# Binder mutations against anaerobic ribonucleoside-triphosphate reductase-activating protein

The site on anaerobic ribonucleoside-triphosphate reductase-activating protein posed a problem of mixed chemistry. It consisted mostly of loops, in which exposed hydrophobic side chains lay beside charged groups and backbone available for hydrogen bonding. An 84-residue helical minibinder had to accommodate all of these on one surface.

Target sequence: MDLRIAGIIKESIVDGPGIRLVVFAQGCKHHCPGCHNPETHSFTGGKLVSIASIMEMVKSNPLLDGLSFSGGEPFEQAKMFAELAKMAKALKLSIVTYTGYTYEEIIARKNPGWEELLSQTDLLIDGKYDISRKNLLLRFRGSENQRIIDLNKTMKEKTLVLWD

Starting binder: QEEELRLRKRYLRRMQKLVRKIAAEFQKELEENGDDDDFDFDEDELLDLLAEFDEDAEELIDYLKENKEDLQLFVRQIKRLRHR

Structure prediction before any mutation:
């Protein structure tokens, strides 16, 4: 079981609450103007890495509070990211997923793999980066149009609940 | 040891609370100079700015001076915010 990734940051303090291991997906269709990670757009770039080897990195650091999925577009590999998330959650680690889609677009897709990744995600940071709305003071997102969605509360209450 | 890990985690969480405010200050300096290049600050400049932000920063600054890998992490994470 492999993911195509652009890279891993073993300890991040800027990609979600607490201390996180970040997996940067390789492959993205969004082509946002001013994208800071254009090298992640190709679907043939990066490297294939097993989710087992990622979990060995995770287990080696007891300080981690969770994993964050970022990079290109994690939903393009949703089934494999969902499997990685299940393994991390078995260790009581939280999951943050960054996406250029909106929550509404994801549920409208009605794709079982995408639904599975949503079900394994605690916080969804959705929306395309928009350089005209850049704000460095925003927690965990780069532009004001992006949202931090508490998926656990959203699913429980059956209405969109923001994490802020 | 377990105590050392707990202490490090506490400092990492303090760094997390400060990282965006620090990035905003460096961004403001770039804009005042009419510069749109990447952040170009070093470890000493970061420590100086940190001392200005938080009267209780002395303990964190002492930690970072003794733990250069975490200071380097802090610098890298701040620089990443401009490119997210």
């Amino acid at each position: 079981m492999d993911l195509r990734i652009a890279g891993i940051i073993k300890e991040s303090i800027v990609d979600g609450p607490g201390i996180r291991l970040v997996v940067f997906a390789q492959g993205c269709k969004h082509h946002c103007p001013g994208c800071h990670n254009p090298e992640t757009h190709s679907f043939t770039g990066g490297k294939l890495v097993s989710i087992a080897s990622i979990m060995e990195m995770v287990k080696s650091n007891p300080l981690l509070d969770g994993l964050s999925f970022s990079g290109g577009e994690p939903f393009e590999q949703a089934k494999m990211f969902a499997e990685l998330a299940k393994m991390a959650k078995a260790l009581k680690l939280s999951i943050v997923t960054y996406t250029g889609y909106t929550y509404e677009e994801i549920i409208a897709r009605k794709n079982p793999g995408w639904e599975e990744l949503l079900s394994q995600t605690d916080l969804l940071i959705d929306g395309k980066y928009d350089i005209s709305r850049k704000n460095l003071l925003l927690r965990f997102r780069g532009s004001e149009n992006q949202r931090i969605i508490d998926l656990n509360k959203t699913m429980k209450e059956k209405t969109l609940v923001l994490w802020d | 040891q377990e105590e050392e890990l707990r202490l490090r985690k506490r400092y990492l969480r303090r760094m997390q609370k400060l990282v965006r405010k620090i990035a905003a200050e460096f961004q403001k300096e770039l804009e005042e100079n009419g510069d749109d290049d990447d952040f170009d600050f070093d470890e000493d400049e970061l420590l100086d700015l940190l001392a200005e932000f938080d009267e209780d920063a002395e303990e964190l600054i002492d930690y970072l001076k003794e733990n250069k890998e975490d200071l380097q992490l802090f610098v890298r994470q701040i620089k990443r915010l401009r490119h997210r």

All structures and outcomes came from computational prediction, and none was measured in a laboratory. Each candidate was built on the best design so far, the incumbent, and its mutations were carried forward only if it outperformed that design.

## Helix 1 and the target's N-terminal region

The first candidate, M15Y, replaced a binder methionine that lay against target Ile13. Predicted affinity fell sharply. Tyr15 still met Ile13, but binder Lys9 lost contact with target Ile19 and its hydrogen bond to the Leu63 backbone. The rigid ring may have disturbed the seating of the helix.

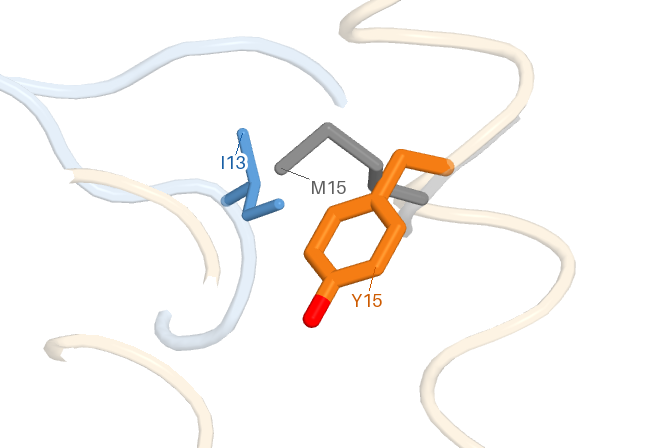
M15Y beside target Ile13, with the old side chain gray, the new one orange and target residues blue. Here and below, any dashes link polar atoms that lie close in one sampled model; only those that persist from model to model count as bonds in the text.

R8N removed an arginine that formed a salt bridge with target Glu11 and rested on Leu63. This candidate was a much poorer predicted binder. Asn8 made no stable contact, probably because it had neither the reach nor the charge, and the salt bridge from binder Arg13 to target Asp65 also disappeared.

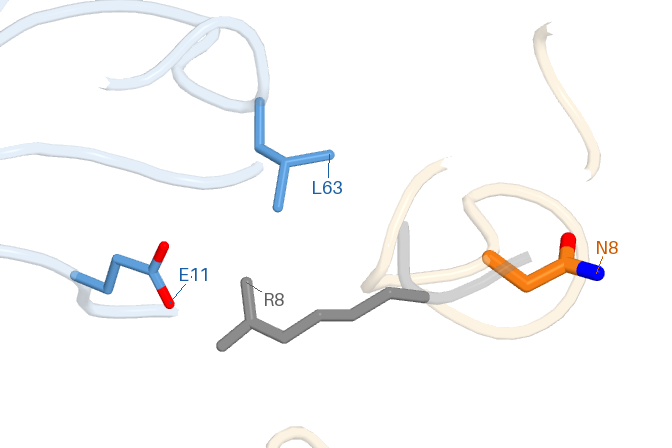
R8N with target Glu11 and Leu63.

Q16F, V19F and Q77L were introduced together. Binder Gln16 had hydrogen-bonded to the backbone of target Ile13, Gly16 and Gly18, binder Val19 had touched target Val14, and Gln77 had bonded to target Ser12 and Ile13. The combination underperformed severely in silico. No reliable binding arrangement emerged, so crowding and lost hydrogen bonds were only possible explanations.

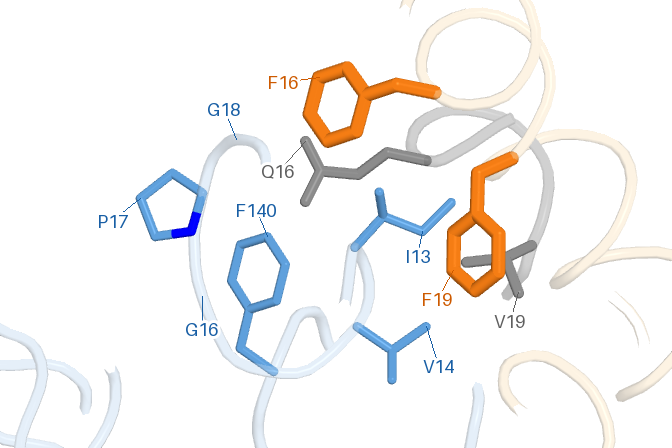
Q16F and V19F near target Ile13, Val14 and Gly18.

M15F placed phenylalanine at the methionine's contact with target Ile13. Predicted affinity fell. Phe15 kept that contact, while binder Gln77 lost its hydrogen bond to the Ile13 backbone. Both aromatic replacements had now fared worse than methionine, suggesting that the position suited a flexible chain better than a ring.

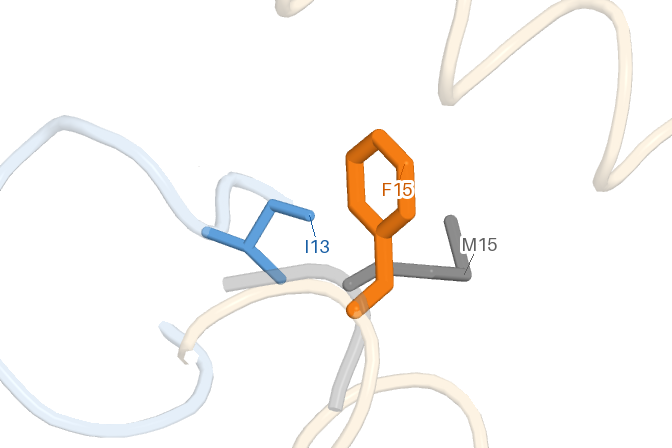
M15F beside target Ile13.

K9R exchanged a lysine that touched target Ile19, bonded to the Leu63 backbone and paired with Asp65. Predicted affinity was essentially unchanged. Arg9 retained the Leu63 and Asp65 interactions and traded Ile19 for a hydrogen bond to the target Pro62 backbone. Either long, positive side chain appeared to serve.

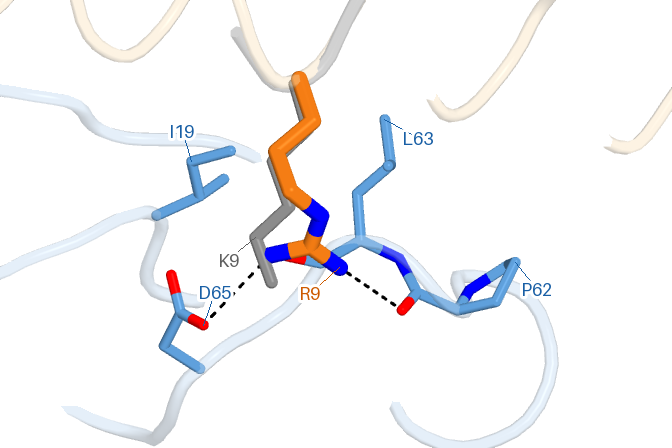
K9R with target Ile19, Pro62, Leu63 and Asp65.

## Helix 4 and the binder's loops

L73F enlarged a leucine that only grazed target Glu11. The candidate outperformed the starting design in silico and became the incumbent. Phe73 lay against both Glu11 and Ile13, while binder Met15 drew away from Ile13. The broad ring probably covered surface that leucine could not reach.

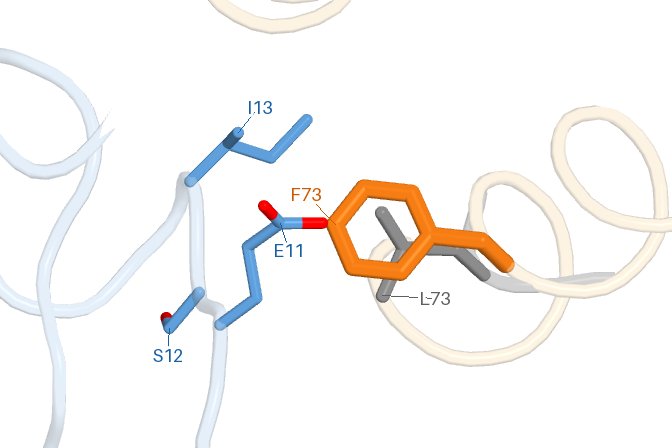
L73F with target Glu11, Ser12 and Ile13.

The next candidate combined R80L, L81F and R84D. Both binder arginines had formed salt bridges with target Asp15, Arg84 had also bonded to target His36, Tyr98 and Phe140, and Leu81 had rested on target Val14. It was a poorer predicted binder. Phe81 reached Val14 and Leu136 of the target, but Leu80 and Asp84 made only marginal contacts. Stripping positive charge from around Asp15 was a plausible cause, although no mutation was isolated.

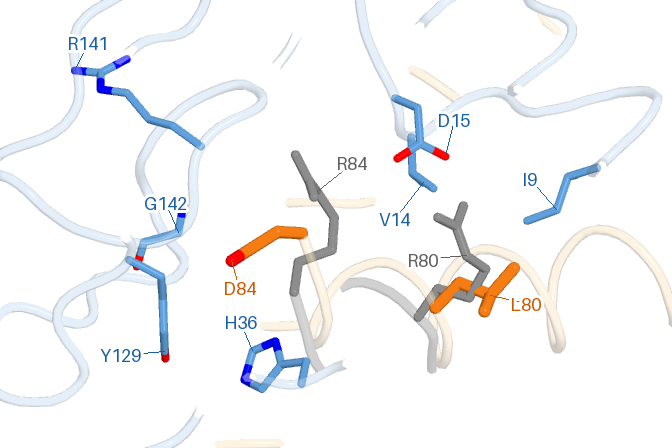
R80L and R84D near target Ile9, Val14, Asp15 and His36.

L81V alone shortened the leucine on target Val14. The candidate performed about as well as the incumbent in silico. Val81 merely brushed target Leu136, and binder Arg84 lost its salt bridge to Asp15, so neither original contact seemed essential by itself.

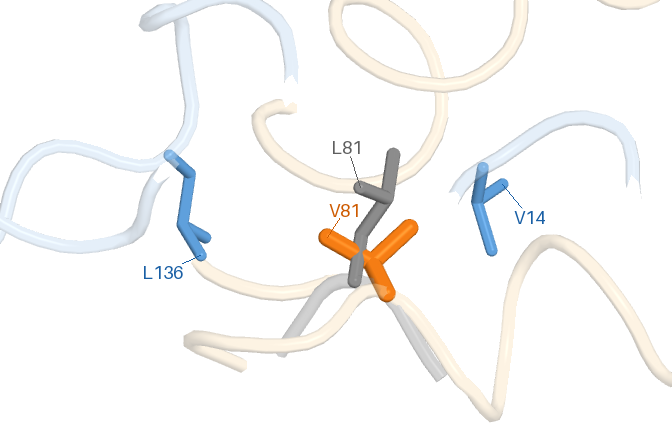
L81V with target Val14 and Leu136.

D35Y altered a binder loop residue that had no stable target contact. Predicted affinity held level. Tyr35 likewise stayed clear of the target, which probably explained the tolerance.

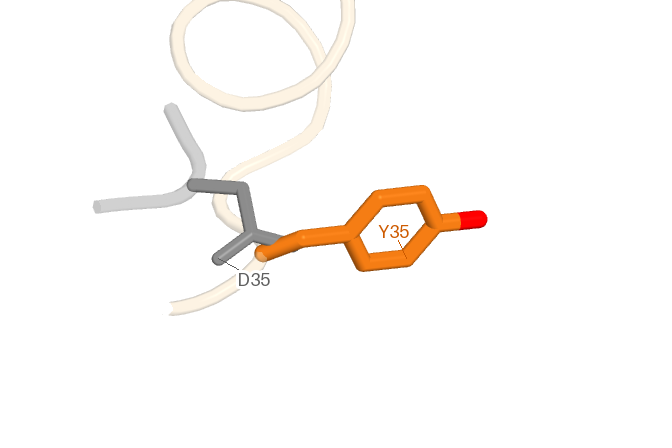
D35Y, with no target residue close enough to be shown.

F73V replaced the ring lying on target Glu11 and Ile13 with a small branched side chain. Predicted affinity dropped steeply. Val73 made only glancing contact with Glu11, and binder Phe74 met Ile13 instead, evidently without compensating. The results with leucine, phenylalanine and valine suggested that position 73 needed enough size to span both target residues.

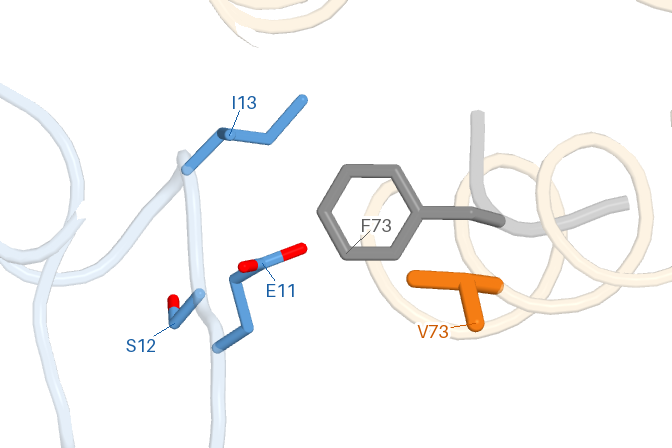
F73V with target Glu11, Ser12 and Ile13.

## Contacts around target Ile13 and Arg139

L12I, Q16I and F41I were applied together. Binder Leu12 had touched target Ile13 and Ile19, Gln16 had hydrogen-bonded to the backbone around target Gly18, and Phe41 had no lasting target contact. The result was a better predicted binder and became the incumbent. Binder Ile12 kept the Ile19 contact, and binder Ile16 sat against Ile13 and Gly18 without the hydrogen bonds. Farther along the helix, Gln27 bonded to the target Leu136 backbone and Leu30 reached target Lys134. Nonpolar packing may have adequately replaced the glutamine's bonds, but credit could not be assigned to any one mutation.

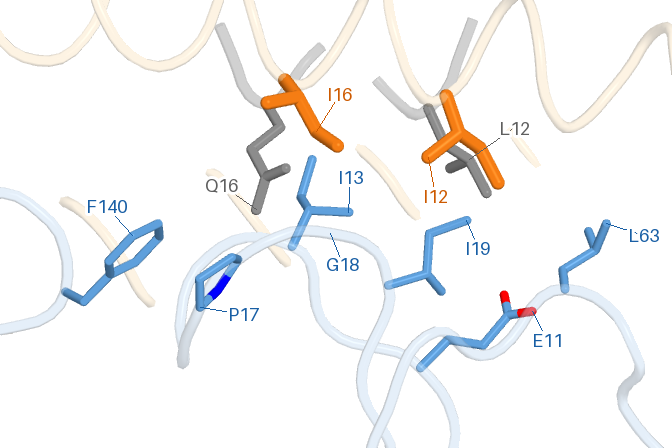
L12I and Q16I near target Ile13, Gly18 and Ile19.

R20E reversed the charge of a binder arginine that lay against the similarly charged target Arg139. Predicted affinity showed no appreciable change. Glu20 scarcely reached Arg139 and formed no salt bridge, so any relief of repulsion may have been offset by lost packing.

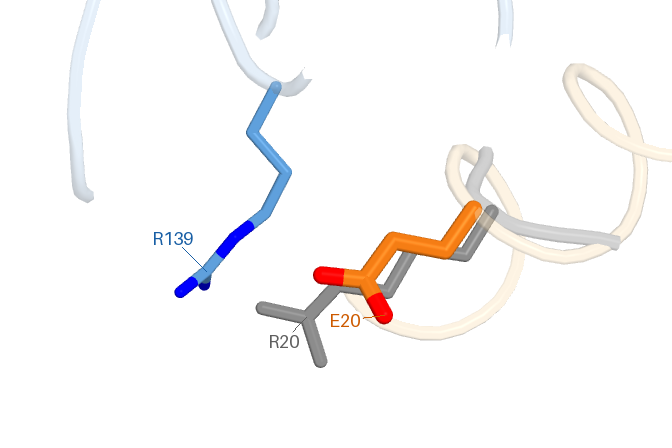
R20E beside target Arg139.

Another candidate carried R8T, M15L and Q77E. Binder Arg8 had engaged target Glu11 and Leu63, Met15 had lightly touched target Ile13, and Gln77 had bonded to the Ile13 backbone. It underperformed markedly in silico. The binder shifted and lost its contacts with target Lys134. Glu77 kept its backbone bond, but Leu15 had no stable contact and Thr8 only skimmed Leu63. The loss of the Glu11 salt bridge echoed R8N, though the other mutations could have contributed.

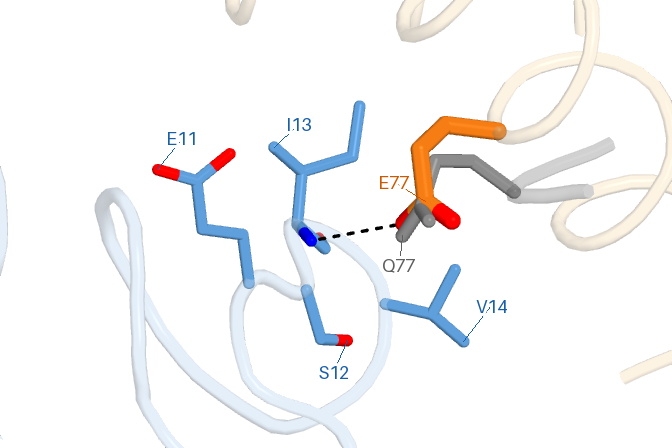
Q77E with target Glu11, Ser12, Ile13 and Val14.

I16V, F26Y and F73N changed, respectively, binder residues resting on target Ile13 and Gly18, grazing Leu136, and covering Glu11 and Ile13. Predicted affinity fell substantially. Val16 no longer reached Gly18, Tyr26 made no stable contact, and Asn73 bonded to the Glu11 backbone without covering Ile13. Loss of the ring was a likely contributor, given F73V.

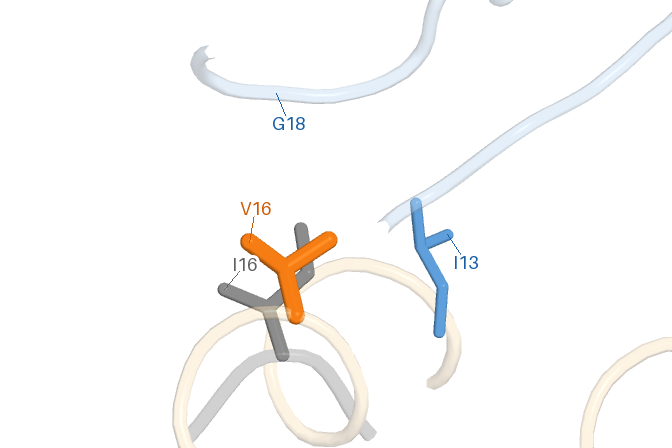
I16V with target Ile13 and Gly18.

## The binder's C-terminus and the target's Lys134 loop

L30V, R80Q and R84D formed the next candidate. Binder Leu30 had touched target Lys134. Arg80 had engaged target Ile9, Ser12, Val14 and Asp15, and Arg84 had bonded to the target backbone at Val14 and Leu138 while resting on Phe140 and Arg141. This was a far poorer predicted binder. Its placement was too uncertain to assign contacts, but the result agreed with the earlier decline when both arginines were replaced.

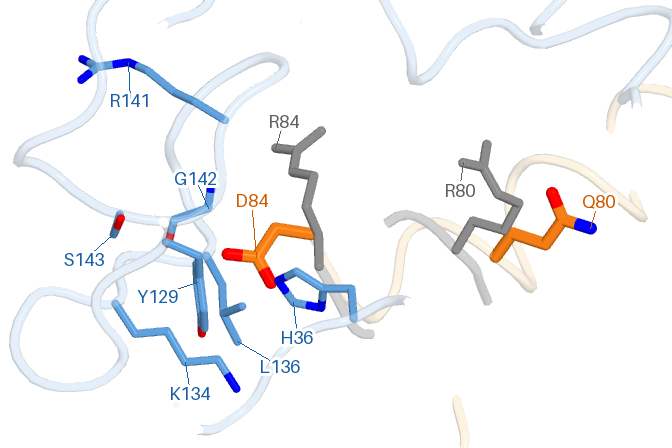
R80Q and R84D near target His36, Tyr129 and Arg141.

V19L, D44E and R82Y were tested together. Binder Val19 had been at the margin of target Ile13 and Val14, Asp44 had no stable contact, and Arg82 had sat near the positive charge of target Lys134. The candidate roughly matched the incumbent in silico. Leu19 packed against Ile13, Glu44 stayed unengaged, and Tyr82 touched target Leu136 and formed a backbone hydrogen bond with Lys134. The contacts did not explain the lack of gain.

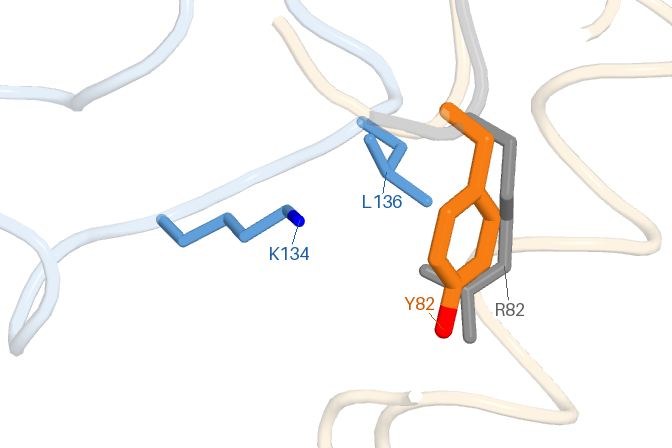
R82Y, in the candidate with V19L and D44E, beside target Lys134 and Leu136.

R82Y was also combined with L30I and E43A, which replaced the leucine on target Lys134 and a glutamate with no stable contact. Predicted affinity stayed about the same. Ile30 met target Leu136 instead, Ala43 remained unengaged, and Tyr82 again bonded to Lys134. Repulsion at Arg82 therefore seemed a minor limitation.

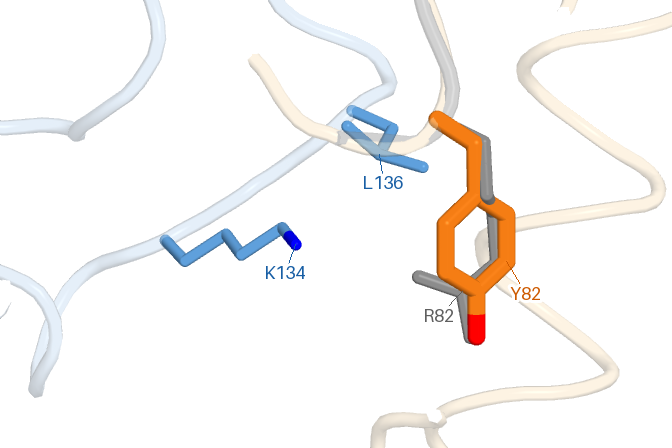
R82Y, in the candidate with L30I and E43A, beside target Lys134 and Leu136.

A further candidate joined D35Y, E69D and L81V. In this incumbent, binder Asp35 formed a salt bridge with target Lys134, Glu69 had no stable contact, and Leu81 brushed target Val14 and Leu136. The candidate was a comparable predicted binder. Tyr35 and Asp69 did not engage the target, while Val81 packed on Val14. Binder Arg20 and Ala24 gained contact with target Leu137, which suggested that this loop could be held in alternative ways.

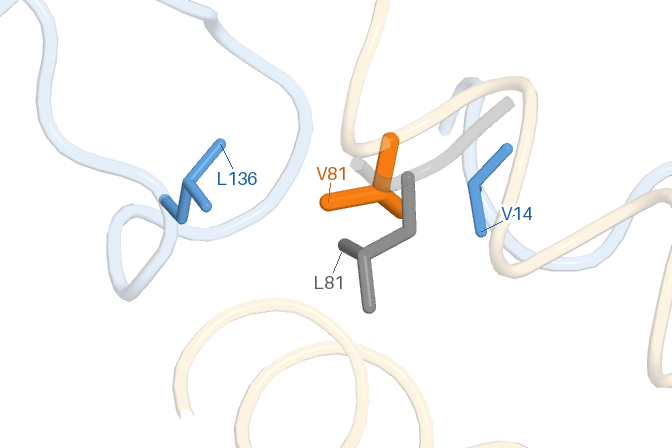
L81V with target Val14 and Leu136.

## What the predictions favored

The best design carried L12I, Q16I, F41I and L73F. It was a far better predicted binder than the starting design, and its interface was modelled with confidence.

Final binder: QEEELRLRKRYIRRMIKLVRKIAAEFQKELEENGDDDDFDIDEDELLDLLAEFDEDAEELIDYLKENKEDLQFFVRQIKRLRHR

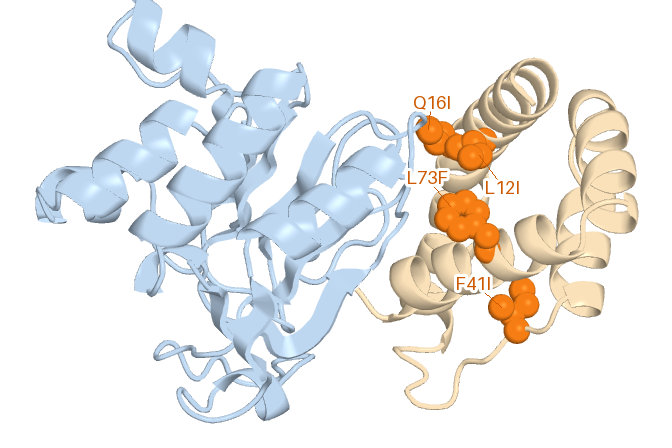
The final complex, with the target pale blue, the binder pale orange and the side chains that differ from the start as orange spheres.

The predictions favored nonpolar coverage of target Ile13, flanked by positive side chains at the acidic residues. The clearest evidence supported a large ring at binder position 73, spanning target Glu11 and Ile13, and arginine at position 8, paired with Glu11. Isoleucines at binder positions 12 and 16 covered target Ile19, Ile13 and Gly18, though they were favored only as a set with F41I. Grouped mutations also supported keeping Arg80, paired with target Asp15, and Arg84, bonded to the target backbone. Gln77 held the Ile13 backbone, and position 9 accepted lysine or arginine.

Changes at binder positions 20, 35, 81 and 82 brought little predicted benefit or cost. The predictions argued against aromatic rings at position 15, short side chains at positions 8 and 73, and replacing Arg80 and Arg84 together.